Student: Which sequences do we start from?

Tutor: The target, a Lysinibacillus halotolerans tail assembly chaperone: MIGKRKLPVVELFDVEVKEENGEFFEEKTNKERFPLFFNNHSLKVGREYGILEKALESELLEMISAMGIEAATKGELSATEVVLVKDKLDKEHMKNIIYLGYVGPRNDYYDLETFKNKYNADFEEVLDTYLNLLMYNFSKDTNNNFKKALEQATEKQKGKK

The starting 63-residue minibinder: KKKKKRMLKMLKEMKKEVKEELKEVKKAIEKSSNKEVIQKYYMSGILFIILLFLINIFAKDLE

Backbone model:
């Protein structure tokens, strides 16, 4: 049983190059911390940027339904399935999803390009933040943007015809 | 390298947390006779299965 889960956060900063005695050092400036939260605002922005039209999470649901839940939880995936998922779920996709979490709770926010220029996390940090954002969002018992998207995808599969 | 070991440890910890959430979802479904409650927990279960799927993919890449 997991206790109360805190919101994931991102740190944004600028990197400036500072010179001392002929040597160069980087300096982090203008540090800002923001909580991540998905809501309808995240969905609206995601559609405007075209980030959510790909429906990767819906494709993952389809793959899991075809494989069976038991096989998916054990990680028994074909090489083709692994390649397909990793081709669609790269560092840039994860940053796009994190951006939507950044936008959700706010009215005043950086555009996507500016956000990415200030978000200097490495792959490990991006993956950790991405997975925690999904985990937080999936654990909520409220109107959830990903739950809505998955419900719509499930209804499409069922009602096809 | 050292980064890969840290990330694998992080993924294993997340996998444990997701499995605990799935156990709680299973318990809630088994105890309920209400269709709306069962459907809500069933959707939560599917979402956590997706998380396990993602964790397993990235963990396999690091092994």
């Amino acid at each position: 049983m997991i206790g109360k889960r805190k919101l994931p956060v991102v740190e944004l900063f600028d990197v400036e190059v500072k010179e001392e005695n002929g040597e160069f050092f980087e300096e982090k400036t203008n540090k800002e911390r923001f909580p991540l939260f998905f809501n309808n605002h995240s969905l609206k922005v995601g559609r405007e940027y075209g980030i959510l039209e790909k429906a990767l999470e819906s494709e993952l649901l389809e793959m899991i339904s075809a494989m069976g839940i038991e096989a998916a939880t054990k990680g028994e995936l074909s090489a083709t399935e692994v390649v397909l998922v990793k081709d669609k779920l790269d560092k840039e996709h994860m940053k796009n999803i994190i951006y939507l979490g950044y936008v959700g709770p706010r009215n005043d926010y950086y555009d996507l390009e500016t956000f990415k220029n200030k978000y200097n996390a490495d792959f490990e940090e991006v993956l950790d933040t991405y997975l925690n954002l999904l985990m937080y969002n999936f654990s909520k018992d409220t109107n959830n943007n990903f739950k809505k998207a998955l419900e719509q995808a499930t209804e499409k599969q069922k009602g096809k015809k | 390298k050292k980064k890969k070991k840290r990330m694998l440890k992080m993924l294993k910890e997340m996998k444990k947390e997701v499995k605990e959430e799935l156990k709680e979802v299973k318990k809630a479904i088994e105890k309920s006779s209400n269709k709306e409650v069962i459907q809500k927990y069933y959707m939560s279960g599917i979402l956590f299965i997706i998380l396990l799927f993602l964790i397993n993919i990235f963990a396999k890449d690091l092994e």

Student: Where do they meet?

Tutor: The binder's two helices lie against a mostly helical site, with hydrophobic target residues such as L60, I64, L127 and M135, and charged ones such as R5, K86 and E124. Every structure and binding effect here is computed, not measured. Each step is compared with the best design so far.

Student: What about E to A at position 17 with L to A at position 54? Binder E17 forms a salt bridge with target R5, and L54 packs against target L60.

Tutor: Predicted affinity is far lower, and no reliable pose emerges. Losing the charge pair, the hydrophobic bulk or both could be responsible.

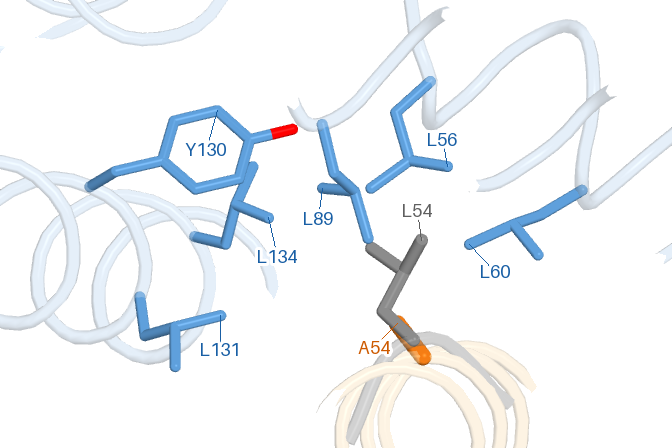
L to A at position 54 near target L60 and L131, with the old side chain gray, the new orange and target residues blue. Dashes in these pictures mark polar contacts in a single prediction; the description keeps to bonds found in a majority of the models.

Student: Next, R to N at position 6 and L to Y at position 11? R6 pairs with target E124, while L11 grazes target L127 and L131.

Tutor: This underperforms in silico, without a trustworthy pose. Asparagine cannot keep the salt bridge, and tyrosine may crowd its neighbors.

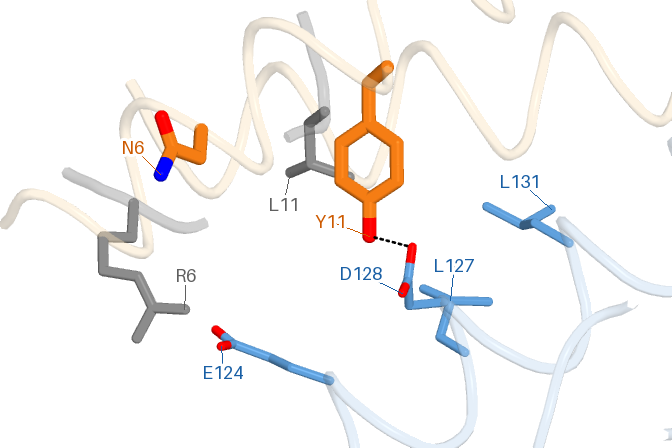
The mutations at positions 6 and 11, near target E124, L127 and L131.

Student: And E to D at position 20, which has no steady target contact?

Tutor: Predicted affinity is about unchanged. Aspartate makes no lasting contact either, so we keep the starting design.

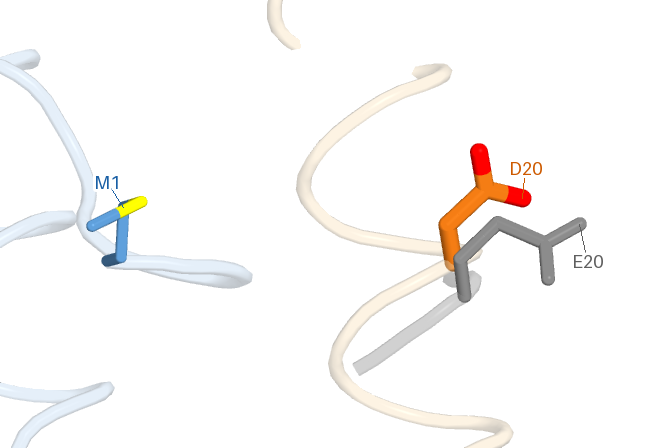
E to D at position 20, with target M1.

Student: M to F at position 10? This first-helix methionine rests on target L127 and D128.

Tutor: It outperforms in silico and is carried forward. F10 contacts target D128, L131 and N132, and binder V18 gains target M135, though a few contacts elsewhere disappear. The rigid ring probably covers this helix surface better.

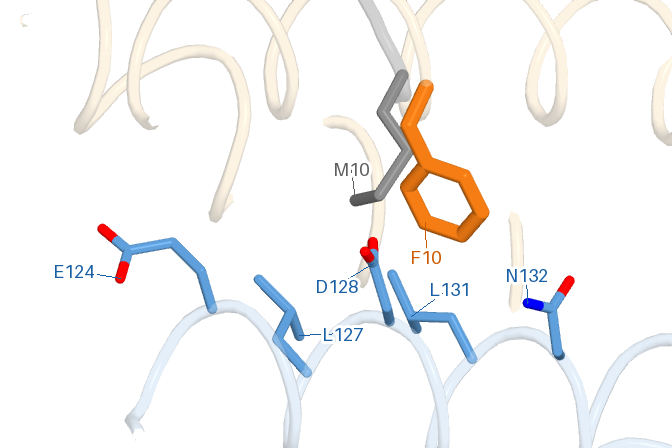
M to F at position 10, near target D128, L131 and N132.

Student: What about L to Y at position 62? That leucine, near the binder's end, holds nothing steadily.

Tutor: Predicted affinity is higher, so Y62 stays. It packs against target E124 and hydrogen-bonds to it, which plausibly gives the second helix an extra anchor.

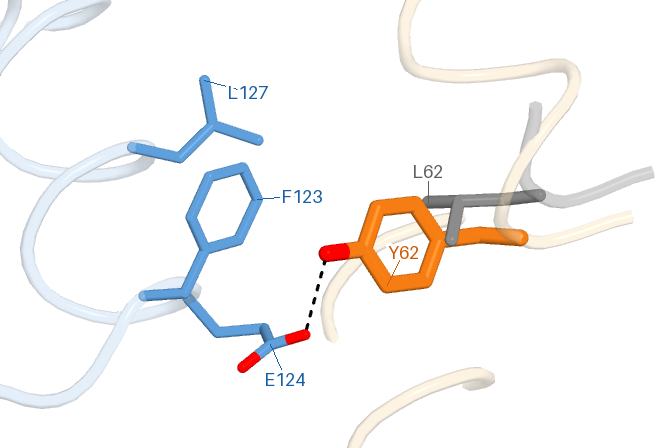
L to Y at position 62, near target F123 and E124.

Student: Now V to I at position 18, F to N at position 53 and L to I at position 54? V18 touches target M135; F53 touches target I64, G75 and L77; L54 touches target L60.

Tutor: The result is about level in silico, and none is kept. I18 retains M135, N53 hydrogen-bonds to the target's A72 backbone, and I54 moves to target L89. Gains and losses may cancel.

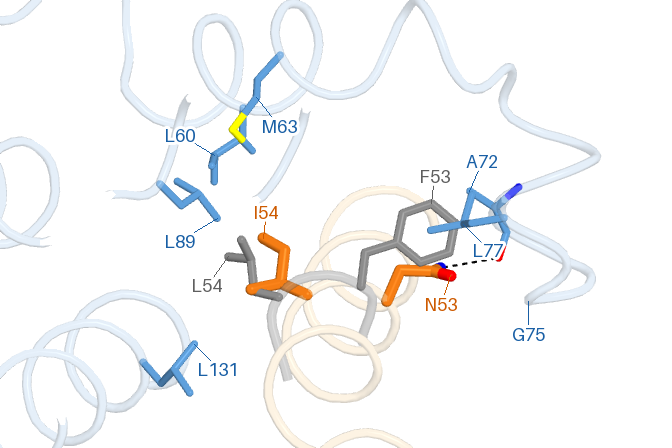
The mutations at positions 53 and 54, near target L60, A72 and L89.

Student: F to H at position 10, E to V at position 17 and D to E at position 61? F10 covers target D128, L131 and N132, while E17 and D61 pair with target R5 and K86.

Tutor: Predicted affinity is much lower. H10 hydrogen-bonds to D128, V17 touches target M135, and E61 keeps its salt bridge. The lost ring packing and R5 pairing are both suspects.

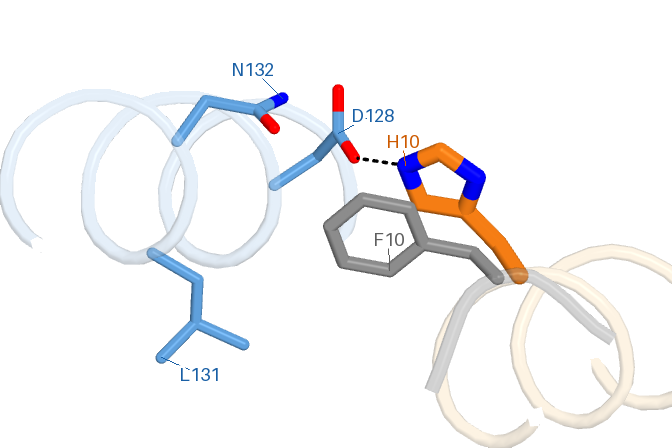
F to H at position 10, near target D128, L131 and N132.

Student: S to N at position 44, where serine hydrogen-bonds to target K147?

Tutor: There is little difference in silico. Asparagine makes the same bond, so either seems adequate, and S44 remains.

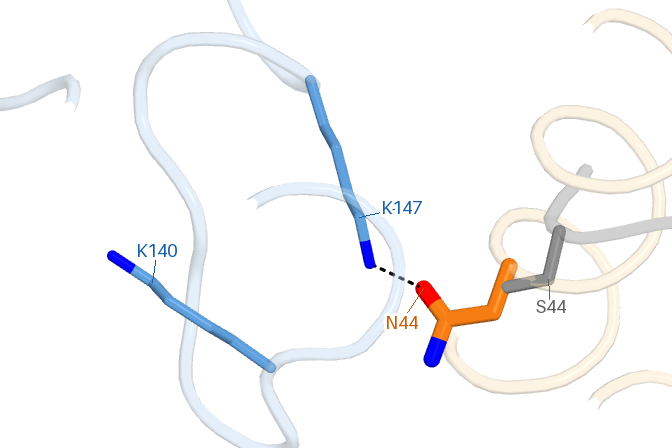
S to N at position 44, near target K147.

Student: How about N to D at position 34 with L to K at position 47? Loop residue N34 has no steady partner; L47 lies on target F138 and K147.

Tutor: The pair outperforms in silico, and both are kept. K47 still packs on F138, presumably through its carbon chain, and D34 finds no partner here. Binder L52 gains target T73, and F53 gains target L60 and V85. Neither mutation can take sole credit.

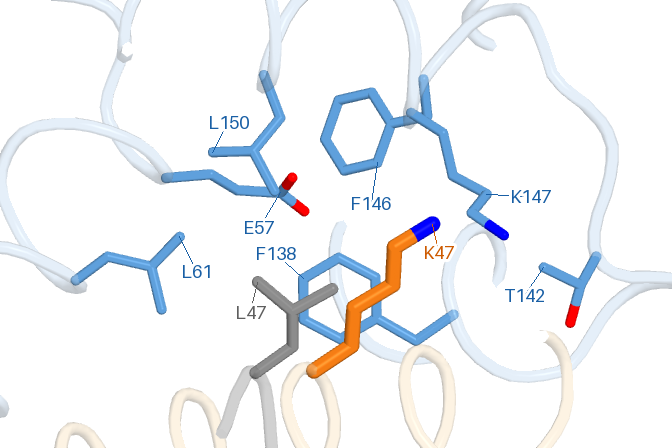
L to K at position 47, near target E57 and F138.

Student: F to W at position 58? F58 sits among target K86, L89, M94, F123 and L127.

Tutor: Predicted affinity is far lower, and the binder's placement becomes uncertain. This largely hydrophobic pocket may be too tight for tryptophan.

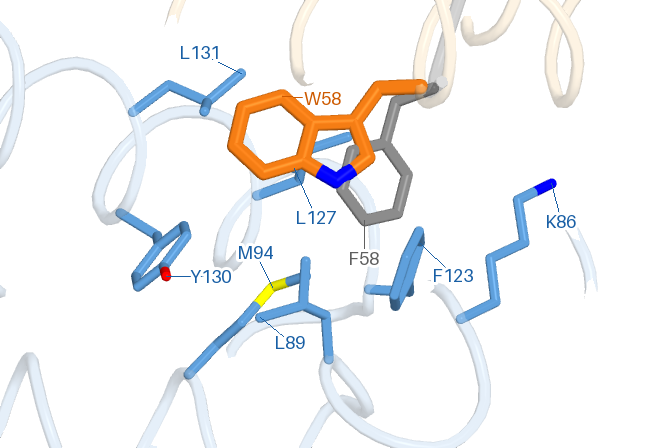
F to W at position 58, overlaid on the earlier pose near target L89, F123 and L127.

Student: E to Y at position 17, the partner of target R5?

Tutor: It underperforms heavily in silico, with no dependable pose. Alanine and valine here also belonged to much poorer designs, but this mutation stands alone, suggesting that the negative charge matters.

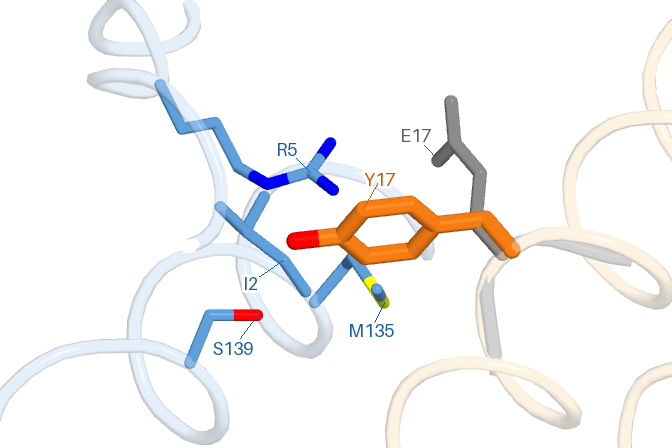
E to Y at position 17, overlaid on the earlier pose near target R5 and M135.

Student: I to V at position 57? I57 packs against target L77, V82, V85 and K86.

Tutor: Predicted affinity holds roughly steady. Valine reaches the same residues, so the extra carbon seems dispensable, but the best design so far stands.

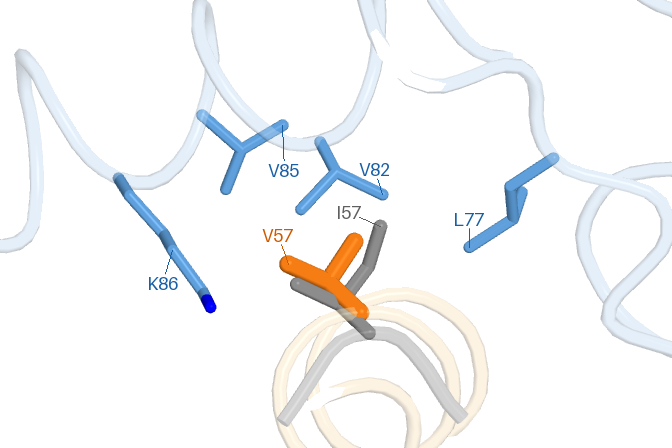
I to V at position 57, near target L77, V82, V85 and K86.

Student: E to K at position 24, which only brushes target I2?

Tutor: It performs similarly in silico and is not adopted. Lysine has no steady contact, so charge probably matters little here.

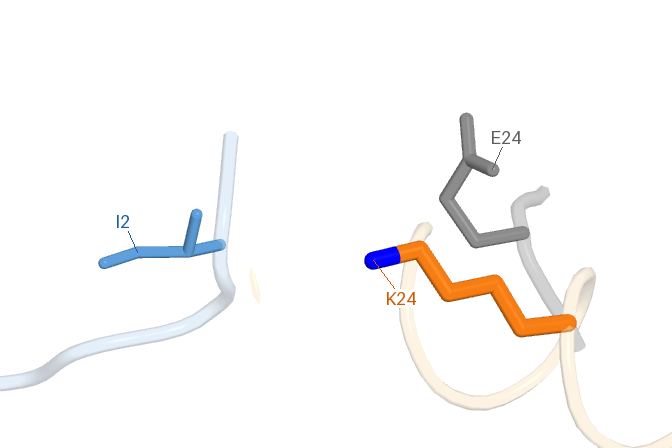
E to K at position 24, with target I2.

Student: L to R at position 11, F to Q at position 48 and F to L at position 58? L11 skims target L131, F48 lies on target M135 and F138, and F58 fills its pocket.

Tutor: Predicted affinity is sharply lower, with no credible pose. Removing two rings and adding a charge beside hydrophobic surface could each hurt.

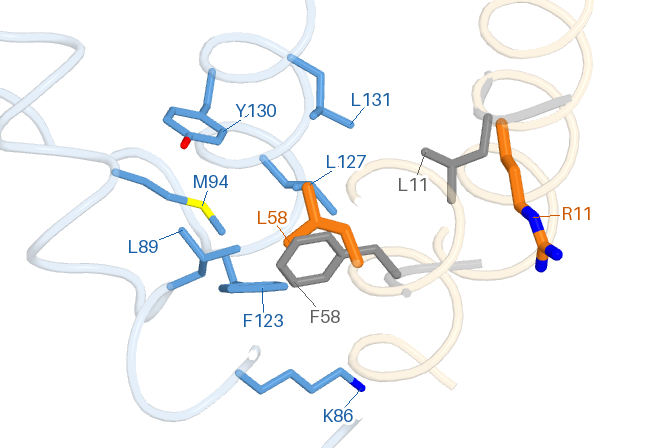
The mutations at positions 11 and 58, overlaid on the earlier pose near target F123 and L131.

Student: F to Q at position 10 with F to H at position 53? F10 has its patch around target L131, and F53 spans target L60, I64, M67, A72, L77 and V85.

Tutor: This underperforms by a wide margin in silico. Q10 hardly reaches target D128. H53 touches L77 and bonds to the A72 backbone, while binder N56 loses its bonds to the target backbone. Lost hydrophobic packing is a likely cause.

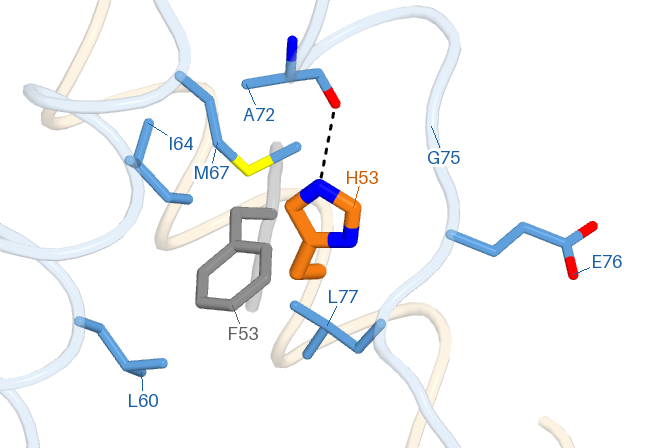
F to H at position 53, near target A72 and L77.

Student: M to W at position 14? M14 rests against target L131 and N132.

Tutor: Predicted affinity is much lower, and the pose is unresolved. A bulky, rigid ring probably cannot fit where flexible methionine does.

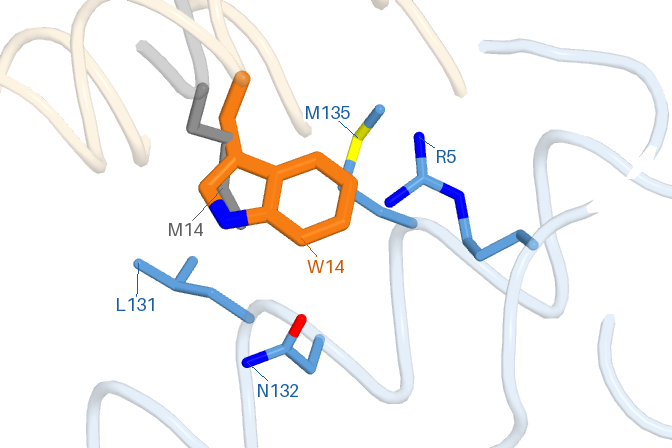
M to W at position 14, overlaid on the earlier pose near target L131, N132 and M135.

Student: Y to Q at position 62, where tyrosine engages target E124?

Tutor: It strongly underperforms in silico. Glutamine, like the original leucine, makes no steady contact, so tyrosine's reach and ring both seem useful.

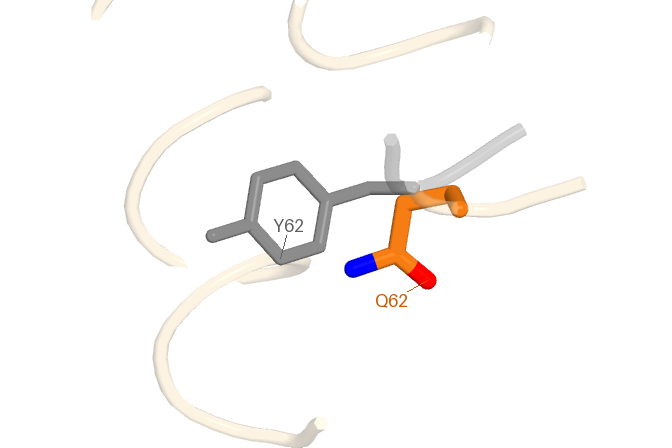
Y to Q at position 62, with the old binder overlaid on the new pose and no target residue close enough to draw.

Student: F to Q at position 10, E to M at position 21 and N to R at position 56? F10 covers the L131 patch, E21 grazes target I2, M135 and S139, and N56 bonds to the backbone of target A72 and T73.

Tutor: Predicted affinity is far lower, and the pose shifts. Q10 and M21 hold nothing steadily, while R56 bonds to the target's G75 backbone instead. Every replacement of F10 has accompanied a large loss, though always alongside other mutations.

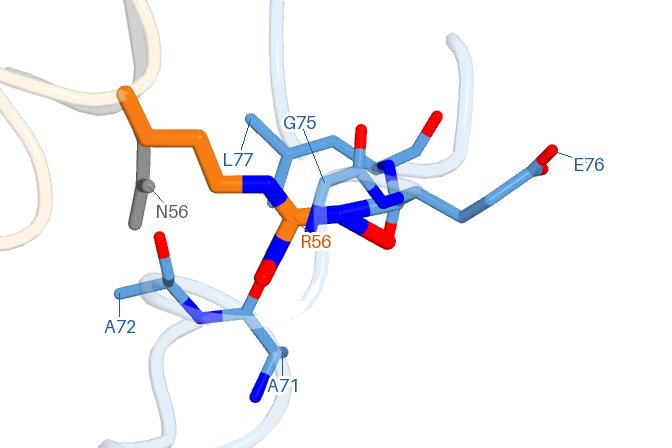
N to R at position 56, near target A72, G75 and L77.

Student: E to I at position 21, F to V at position 53 and I to V at position 57? E21 lightly touches target I2, M135 and S139, F53 spans the patch around target I64, and I57 lies by target V85.

Tutor: This outperforms in silico, and all three are kept. I21 packs on target I2 and M135, V53 on I64 and A72, and V57 on M67, V85 and K86. Binder M14 and E17 also gain M135. Better burial of that methionine may help, but only V57 appears alone in a step, where it changes little.

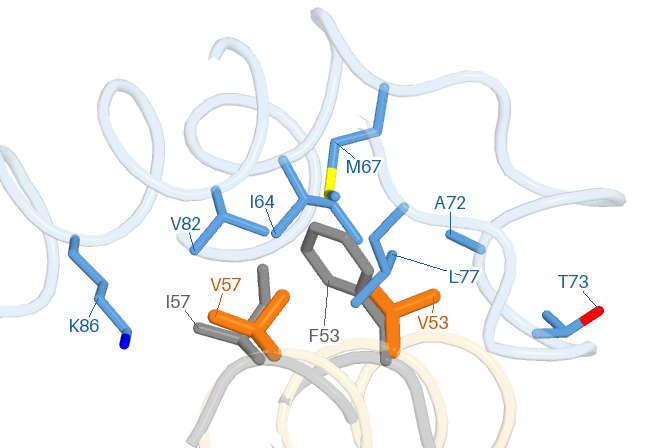
The mutations at positions 53 and 57, near target I64, M67 and A72.

Student: Which design is best overall?

Tutor: That one, with a confidently modelled interface and far higher predicted affinity than the start: KKKKKRMLKFLKEMKKEVKEILKEVKKAIEKSSDKEVIQKYYMSGIKFIILLVLINVFAKDYE

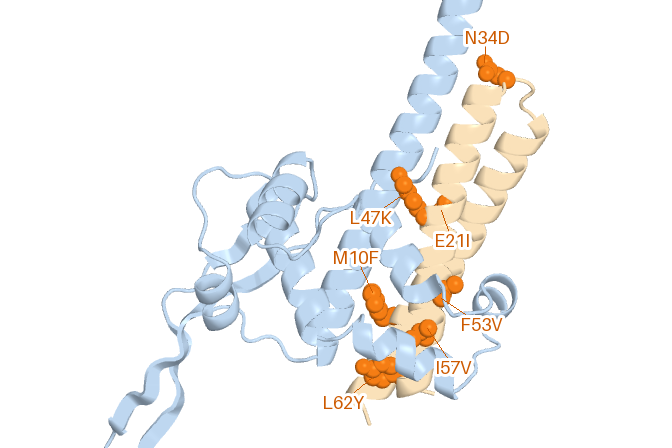
The final complex, target pale blue and binder pale orange, with side chains that differ from the start as orange spheres.

Student: So what does this target want?

Tutor: The predictions favor phenylalanine at binder positions 10 and 58, against target L131 and the F123 pocket, and methionine at 14. They favor glutamate at 17 for target R5 and tyrosine at 62 for target E124.

With less direct evidence, they favor hydrophobic I21 and F48 around target M135, valines at 53 and 57, and N56 against the target backbone. In the final model, binder K47, D34 and D61 pair with target D141, K156 and K86.

Positions 20, 24 and 44 tolerate the swaps tried. The predictions argue against tryptophan at 14 or 58, giving up the charge at 17, glutamine at 62 and, more tentatively, polar residues at 10.